Side-chain swaps in a minibinder against peptidase M15A

The binder covered a mixed surface on the C-terminal domain of peptidase M15A: strands bearing hydrophobic and charged side chains, bordered by a short helix and largely polar loops. The structures and outcomes described here were all computed, with designs judged at their modelled interface, and none was measured.

Target sequence: MTPHFSLAELTTTDHREFDNTPPPEVLPNLMRMALLMEQVRSLLGQPIFVTSGYRSKQVNDAVGSKDTSQHRLGCAVDFKCARLTPDQIVKRIKASDFAFDQLIREFDSWTHISVPSSQGVAPRRQTLIIDRAGARPFV

Starting binder, 82 residues: RVVLDPSMSFREKGELLLRALEAGRAELVSPADIREFAREQVLRAGVSPGVTDDDLDNALDSFAENSSPAEQIRFIRESLAQ

Structure prediction before any mutation:
Amino acid sequence: MTPHFSLAELTTTDHREFDNTPPPEVLPNLMRMALLMEQVRSLLGQPIFVTSGYRSKQVNDAVGSKDTSQHRLGCAVDFKCARLTPDQIVKRIKASDFAFDQLIREFDSWTHISVPSSQGVAPRRQTLIIDRAGARPFV
Amino acid sequence: RVVLDPSMSFREKGELLLRALEAGRAELVSPADIREFAREQVLRAGVSPGVTDDDLDNALDSFAENSSPAEQIRFIRESLAQ
């Protein structure tokens, strides 16, 4: 899709027994995510390890998830970096002018980043923490 | 396989899950059980008005998918310690 983000990476799943091929209508969203992730990679200065991307209905059902997830639309990526904590990642991206919809430190273990489901919707640049201590703004 | 009864308290559910995980029997714990325990803990701890149900569900789905047994043990232990 882009130099550092292939379709295979953006469709990463632990449930490889299911076909996780995105339908054609999801591909524009995955391209938007790949372009955002290239900016993020450049900012962070190191490789990005995608832990979850697009989820087909079958994959989504296998994890017990609802159909309303941003991952269902190809509009979200969960990722890690080897040399940065989720807290450090969120702080750096928050300080940027990147056009993300949500940026979330999740369970102090990975970072969730998303784009709006529609091209015409303004990105919120909302930053959150969701973990054992609750769900609140990232400060 | 662990069975979580709706009549069980939060502590009872956590202790049952923790027993299986600490015994090295993670296969007895379904992703859905972890998800629902984590959901209850996050709700108990508080959810700010700007966080939607979809935001919460998305994070919980990722926790169920991505968390290791060690991360699950830590989550449950710390949840029960409050």

Each mutant was built from the current lead, initially the starting binder, and compared with it. All swaps were in the binder.

V51A/A59D/S79G was expected to reduce affinity sharply and was dropped. It gave no reliable model of the complex. Binder V51 had rested against target L128 and A135, A59 against target E106 and I130, and S79 against target R132. An aspartate beside E106 may have been repelled, though the other swaps also removed contacting atoms.

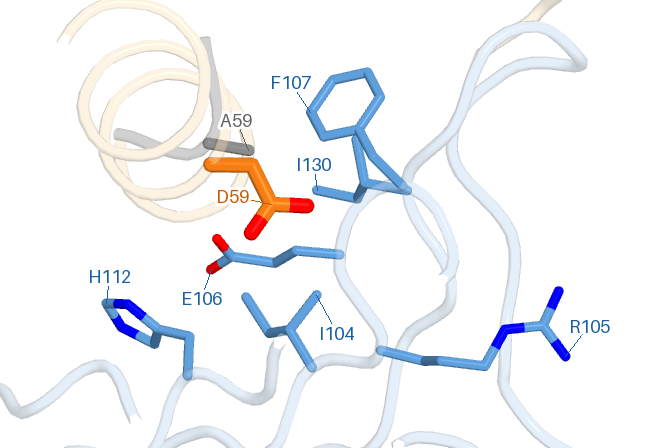
A59D near target E106, F107 and I130, with the old side chain gray, the new one orange and target residues blue. The close-ups each come from a single predicted structure, whose polar contacts are dashed; the description keeps to bonds found in a majority of the models.

V42I/E65Q outperformed the starting binder in silico and became the current lead. In helix 2, valine had touched target G134, while the longer isoleucine also reached F107 and D131. In helix 3, glutamine traded a salt bridge with target R55 for a hydrogen bond, kept the bond to S52 and met H15. Either swap could have helped.

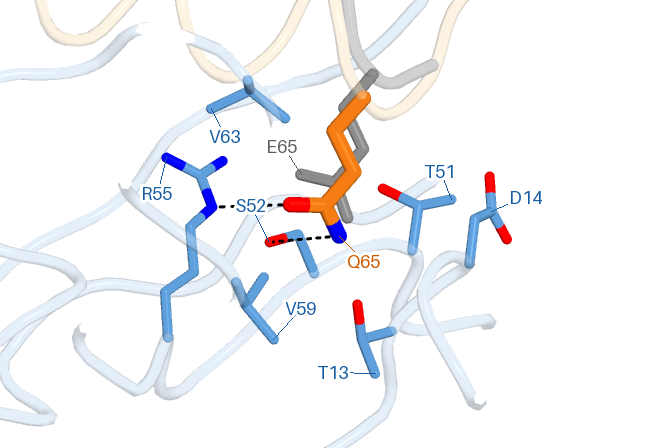
E65Q with target S52, R55 and V63.

With R35H/F63L, predicted affinity fell, so the lead stood. Histidine kept arginine's contact with target G64 and added a backbone hydrogen bond, while leucine, like phenylalanine, met target F107 and W110. Elsewhere, binder R39 came close to the similarly charged target K66, a possible cost.

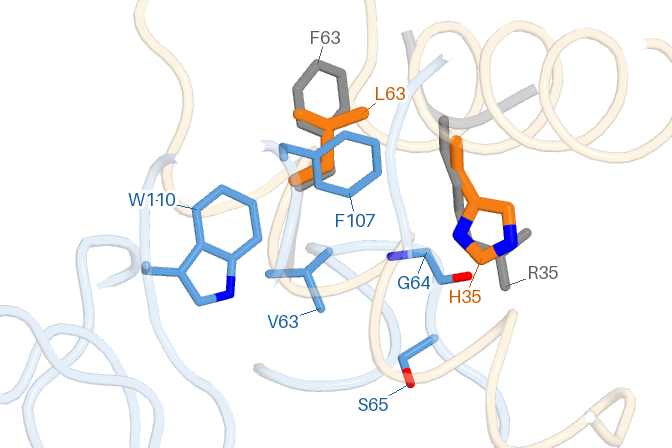
R35H and F63L with target G64, F107 and W110.

D54K/N66G was expected to enhance affinity and was carried forward. Lysine leaned against target T68, where aspartate had made a hydrogen bond. Glycine gave up only glancing contacts at the end of helix 3. Binder S67 now met target W110 and binder E71 formed a salt bridge with target K80, so the benefit may have been indirect.

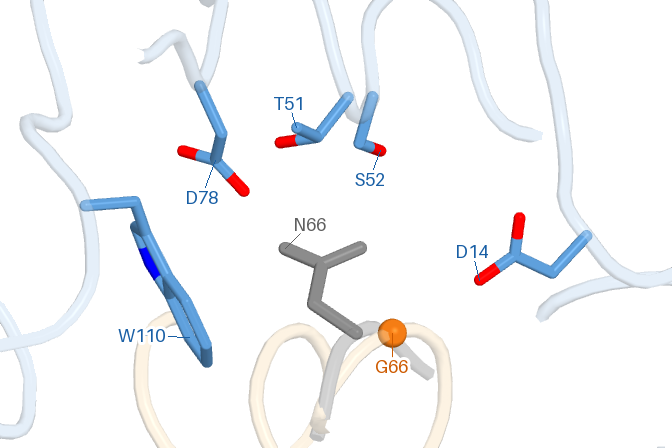
N66G with target D14, T51, S52 and W110.

Predicted affinity rose with F10H/G66N/S67A, which became the current lead. Binder position 10 made no lasting target contact, and the restored asparagine only brushed the surface. Alanine lay against target W110 as serine had. A methyl group may suit that ring better than a hydroxyl, but the contacts left the gain unexplained.

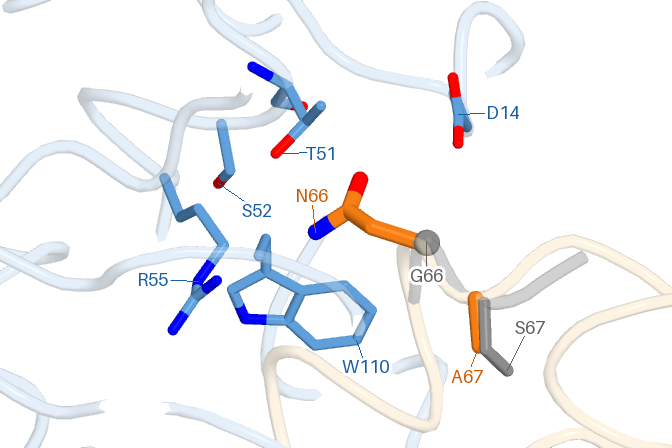
G66N and S67A with target D14, S52, R55 and W110.

A59M/A64T underperformed in silico and was set aside. Alanine 59 had fitted against target E106, F107 and I130, whereas methionine reached I104, L128 and I130. Threonine added a hydrogen bond to the backbone of target V63. Binder F63 lost touch with target W110, suggesting that extra bulk had shifted helix 3.

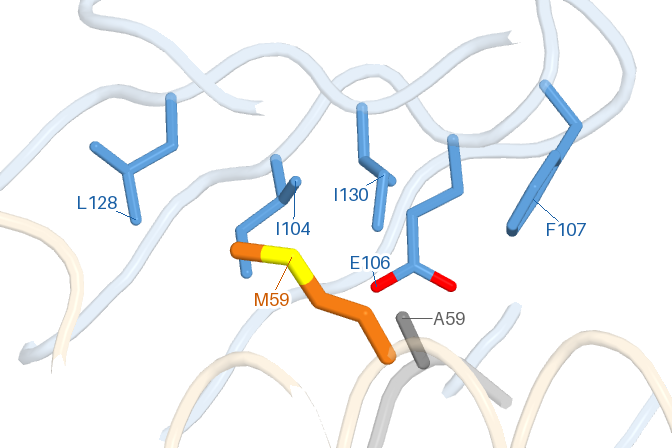
A59M with target I104, F107, L128 and I130.

E15R/D33A/S48A left predicted affinity about the same and was not kept. Binder positions 15 and 33 had no steady target partners. In the loop after helix 2, alanine lost serine's side-chain hydrogen bond to target A135 but preserved the backbone pairing and the contact with target R136.

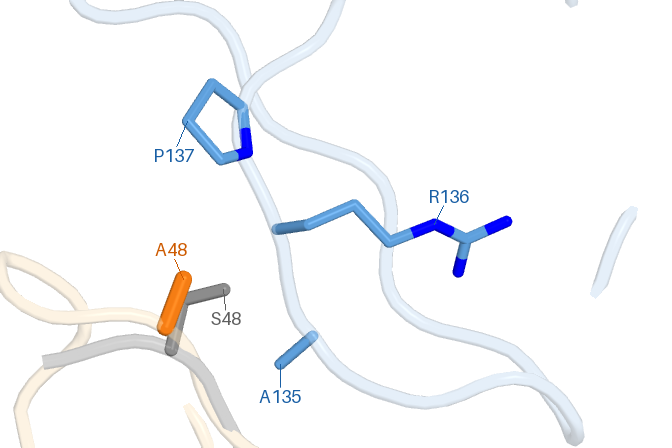
S48A with target A135, R136 and P137.

I42H/F75R was expected to be a far weaker binder and was discarded. No dependable pose emerged. Both original side chains had pressed against target F107, with I42 also meeting target G134 and F75 meeting target R132. Polar replacements probably disrupted this hydrophobic cluster, and arginine may have been repelled by R132.

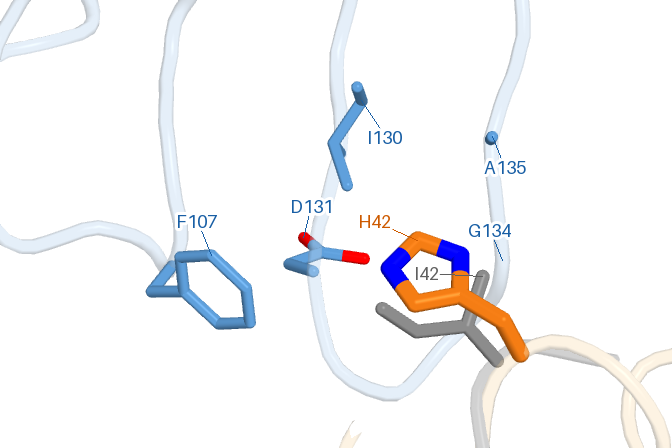
I42H, laid onto the earlier design's pose, with target F107, I130 and G134.

E15R/S48A performed much like the current lead in silico, and the lead stayed. Binder R15 found no regular partner, and A48 again paired with target A135 through its backbone. The serine hydroxyl appeared dispensable.

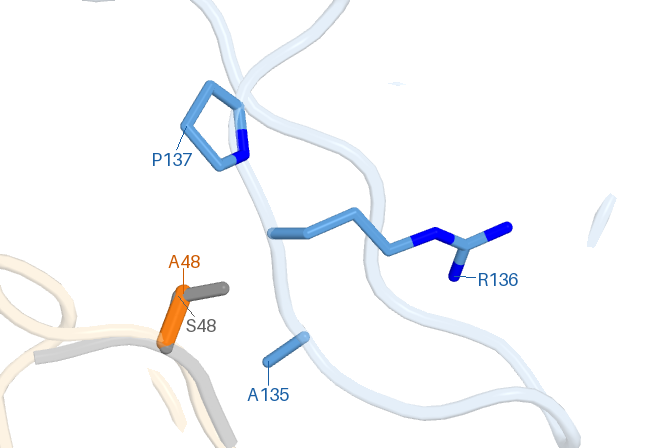
S48A beside target A135 and R136.

Predicted affinity fell steeply with S62G/Q65E, which was dropped. Binder S62 had hydrogen-bonded to target R55 and D78 and touched W110, while glycine only grazed the site and probably made helix 3 less stable. Glutamate regained the salt bridge with target R55 but sat near the negative D78. Both swaps were plausible causes.

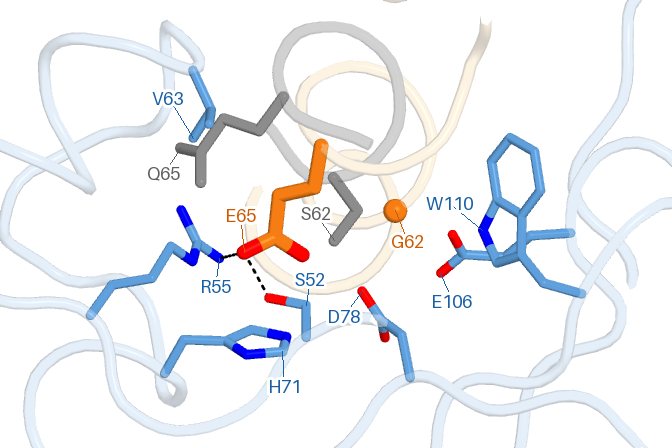
Q65E and S62G with target S52, R55, D78 and W110.

D61G/E71Q was expected to reduce affinity greatly and went no further. The complex could not be modelled with confidence. Binder D61 had hydrogen-bonded to target S65, and E71, in helix 4, had paired with target K80 and touched S109. Glycine could not supply that side-chain bond, nor neutral glutamine the salt bridge.

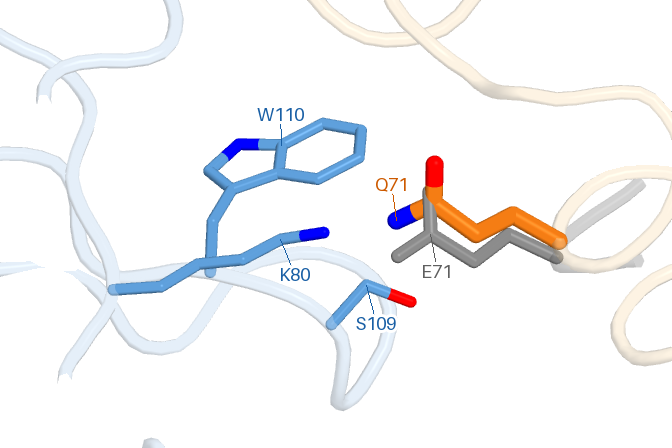
E71Q, laid onto the earlier design's pose, with target K80, S109 and W110.

E15R/S48A/K54D made no clear difference to predicted affinity and was not adopted. The first two swaps behaved as before, and aspartate recovered its hydrogen bond to target T68, while binder N58 lost one to the backbone of target S69. Position 54 seemed to accept either charge.

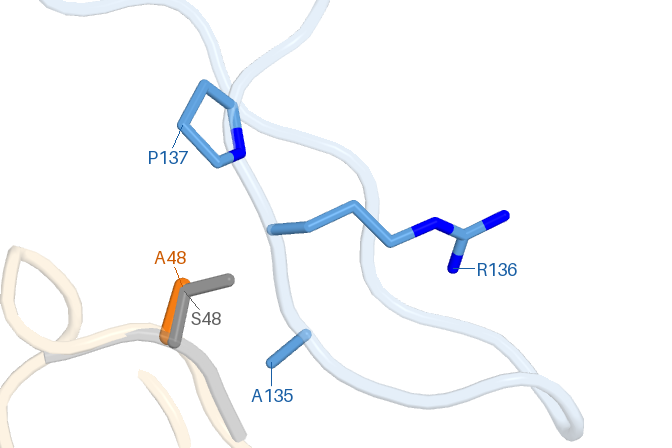
S48A with nearby target A135, R136 and P137.

A32I/S48A/L60A was expected to be a stronger binder and took over as the current lead. Alanine 32 had scarcely reached target V63, whereas isoleucine settled against V63 and G64. Position 60 lost only a faint contact with target F107, and A48 kept its backbone pairing. Since S48A had looked neutral, the added hydrophobic contact was an attractive explanation, although L60A could have contributed.

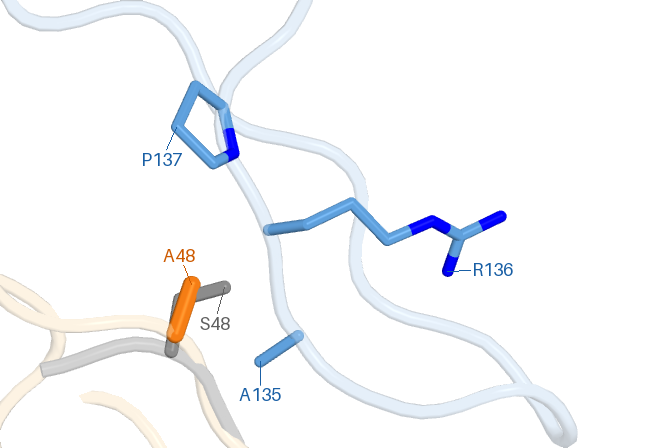
S48A alongside target A135 and R136.

R35T/K54S lowered predicted affinity and was rejected. Threonine exchanged arginine's contact with target G64 for a hydrogen bond to the backbone of V63, and serine hardly reached target T68, where lysine had rested. Binder R74 also lost its bond to the backbone of target F107. The shorter side chains may have covered this edge less well.

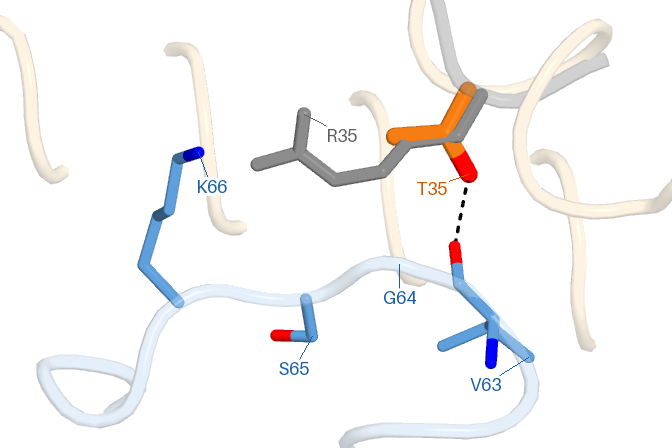
R35T with target V63, G64, S65 and K66.

A45H/N58H underperformed the current lead in silico and was not retained. Histidine 45 met target A133 just as alanine had. In helix 3, asparagine's hydrogen bonds to target T68 and the S69 backbone gave way to a bond from histidine to target H112. Either ring may have been too bulky for its site.

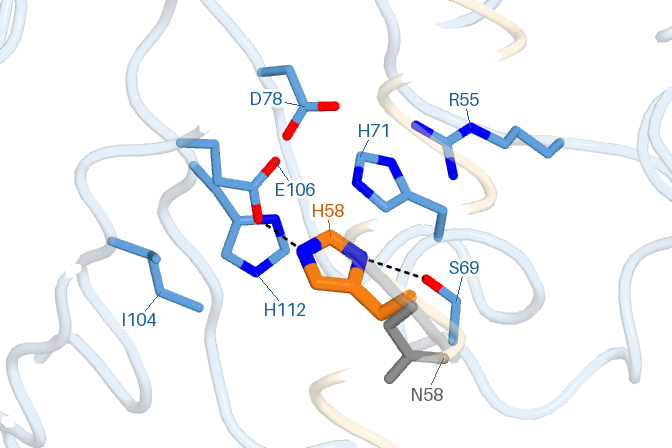
N58H with target S69, H71 and H112.

For I42F/N58E/N66H, predicted affinity fell a long way, and the lead held. Phenylalanine kept target F107 and I130 but exchanged G134 for D131. Glutamate bonded to target S69 and Q70 rather than T68, and histidine retained the bond to target D78 while spreading onto T51 and S52. Binder G50 lost its bond to target Q126, hinting that the larger side chains had displaced the binder.

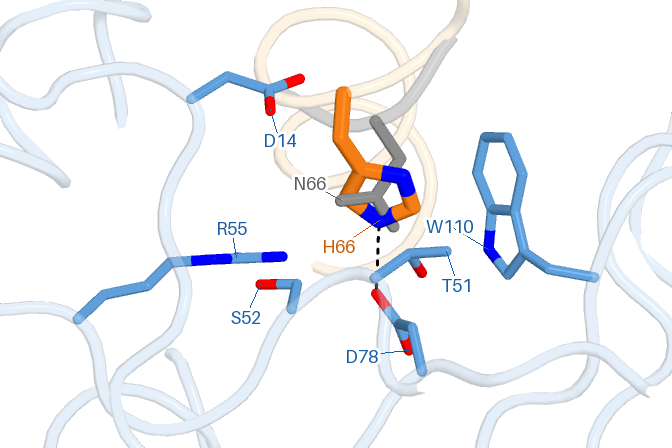
N66H with target T51, S52, D78 and W110.

R35K/Q41L/R74Q was expected to be a much weaker binder and was abandoned. Lysine stayed against target G64 and added a backbone hydrogen bond. Leucine still touched target R132 but could not bond to its backbone as glutamine had. Binder R74 had bonded to target S109 and the F107 backbone, while Q74 held neither. These lost bonds probably mattered.

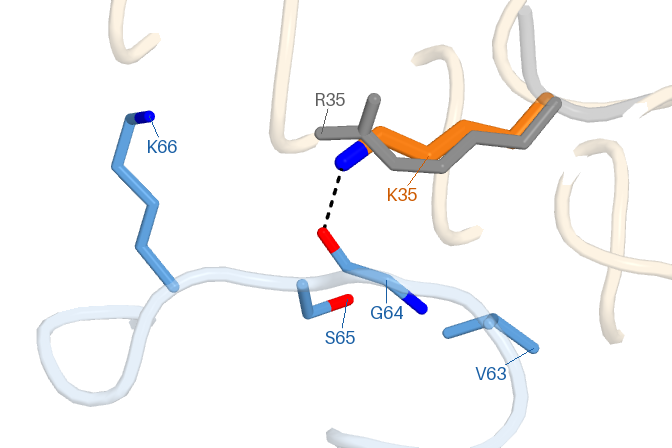
R35K with target V63, G64 and S65.

N58S/F63I roughly matched the current lead in silico and did not replace it. Serine gave up asparagine's bonds to target T68 and S69, while its backbone bonded to target R55. Isoleucine kept target F107 and also reached W110. Both swaps may have been tolerated, or their effects may have cancelled.

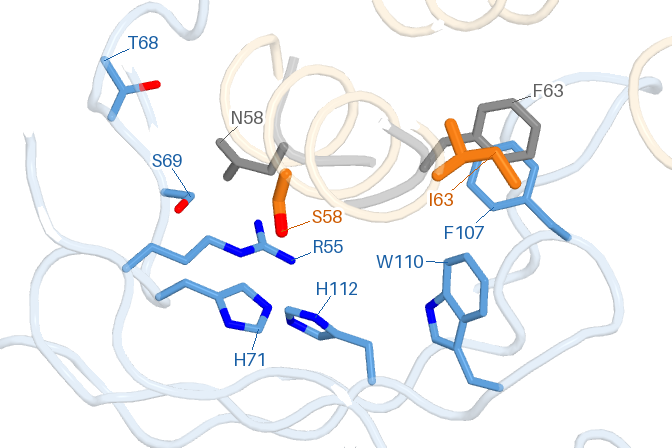
N58S and F63I with target R55, S69, F107 and W110.

The best design overall was the A32I/S48A/L60A mutant, which also carried F10H, V42I, D54K, E65Q and S67A. It had a confidently modelled interface and was expected to be a far stronger binder than the starting design.

Final binder: RVVLDPSMSHREKGELLLRALEAGRAELVSPIDIREFAREQILRAGVAPGVTDKDLDNAADSFAQNASPAEQIRFIRESLAQ

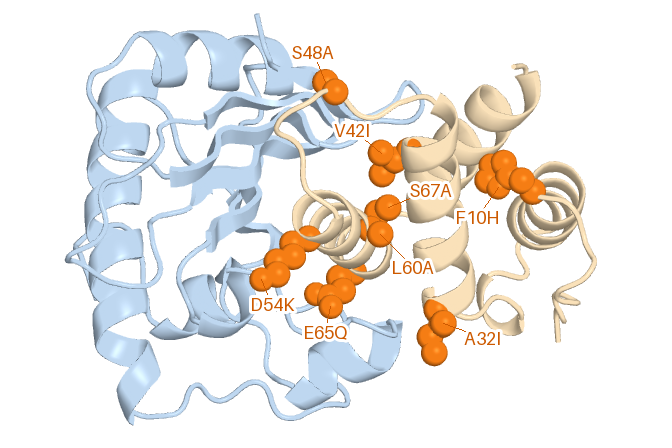
The final complex, with the target pale blue, the binder pale orange and side chains that differ from the start as orange spheres.

Because swaps came in groups, preferences at single positions remained inferences. The predictions favored a hydrophobic cluster around target F107 and I130, formed by binder I42, a small A59, F75, and phenylalanine or perhaps isoleucine at 63. They also favored binder I32 against target V63, V51 against target L128, and A67 against target W110. The loop at binder positions 46 and 48 paired with target A135 through its backbone and needed no hydroxyl.

Among polar contacts, the predictions favored binder S62 and a neutral Q65 near target R55 and D78, D61 at target S65, and E71 opposite target K80. Binder Q41 and R74 supplied hydrogen bonds to the target backbone, and every mutant that replaced binder R35 fared worse. The changes to avoid, on these predictions, were polar residues in the hydrophobic cluster, glycine at binder positions 61 or 62, and added bulk at 58 or 59.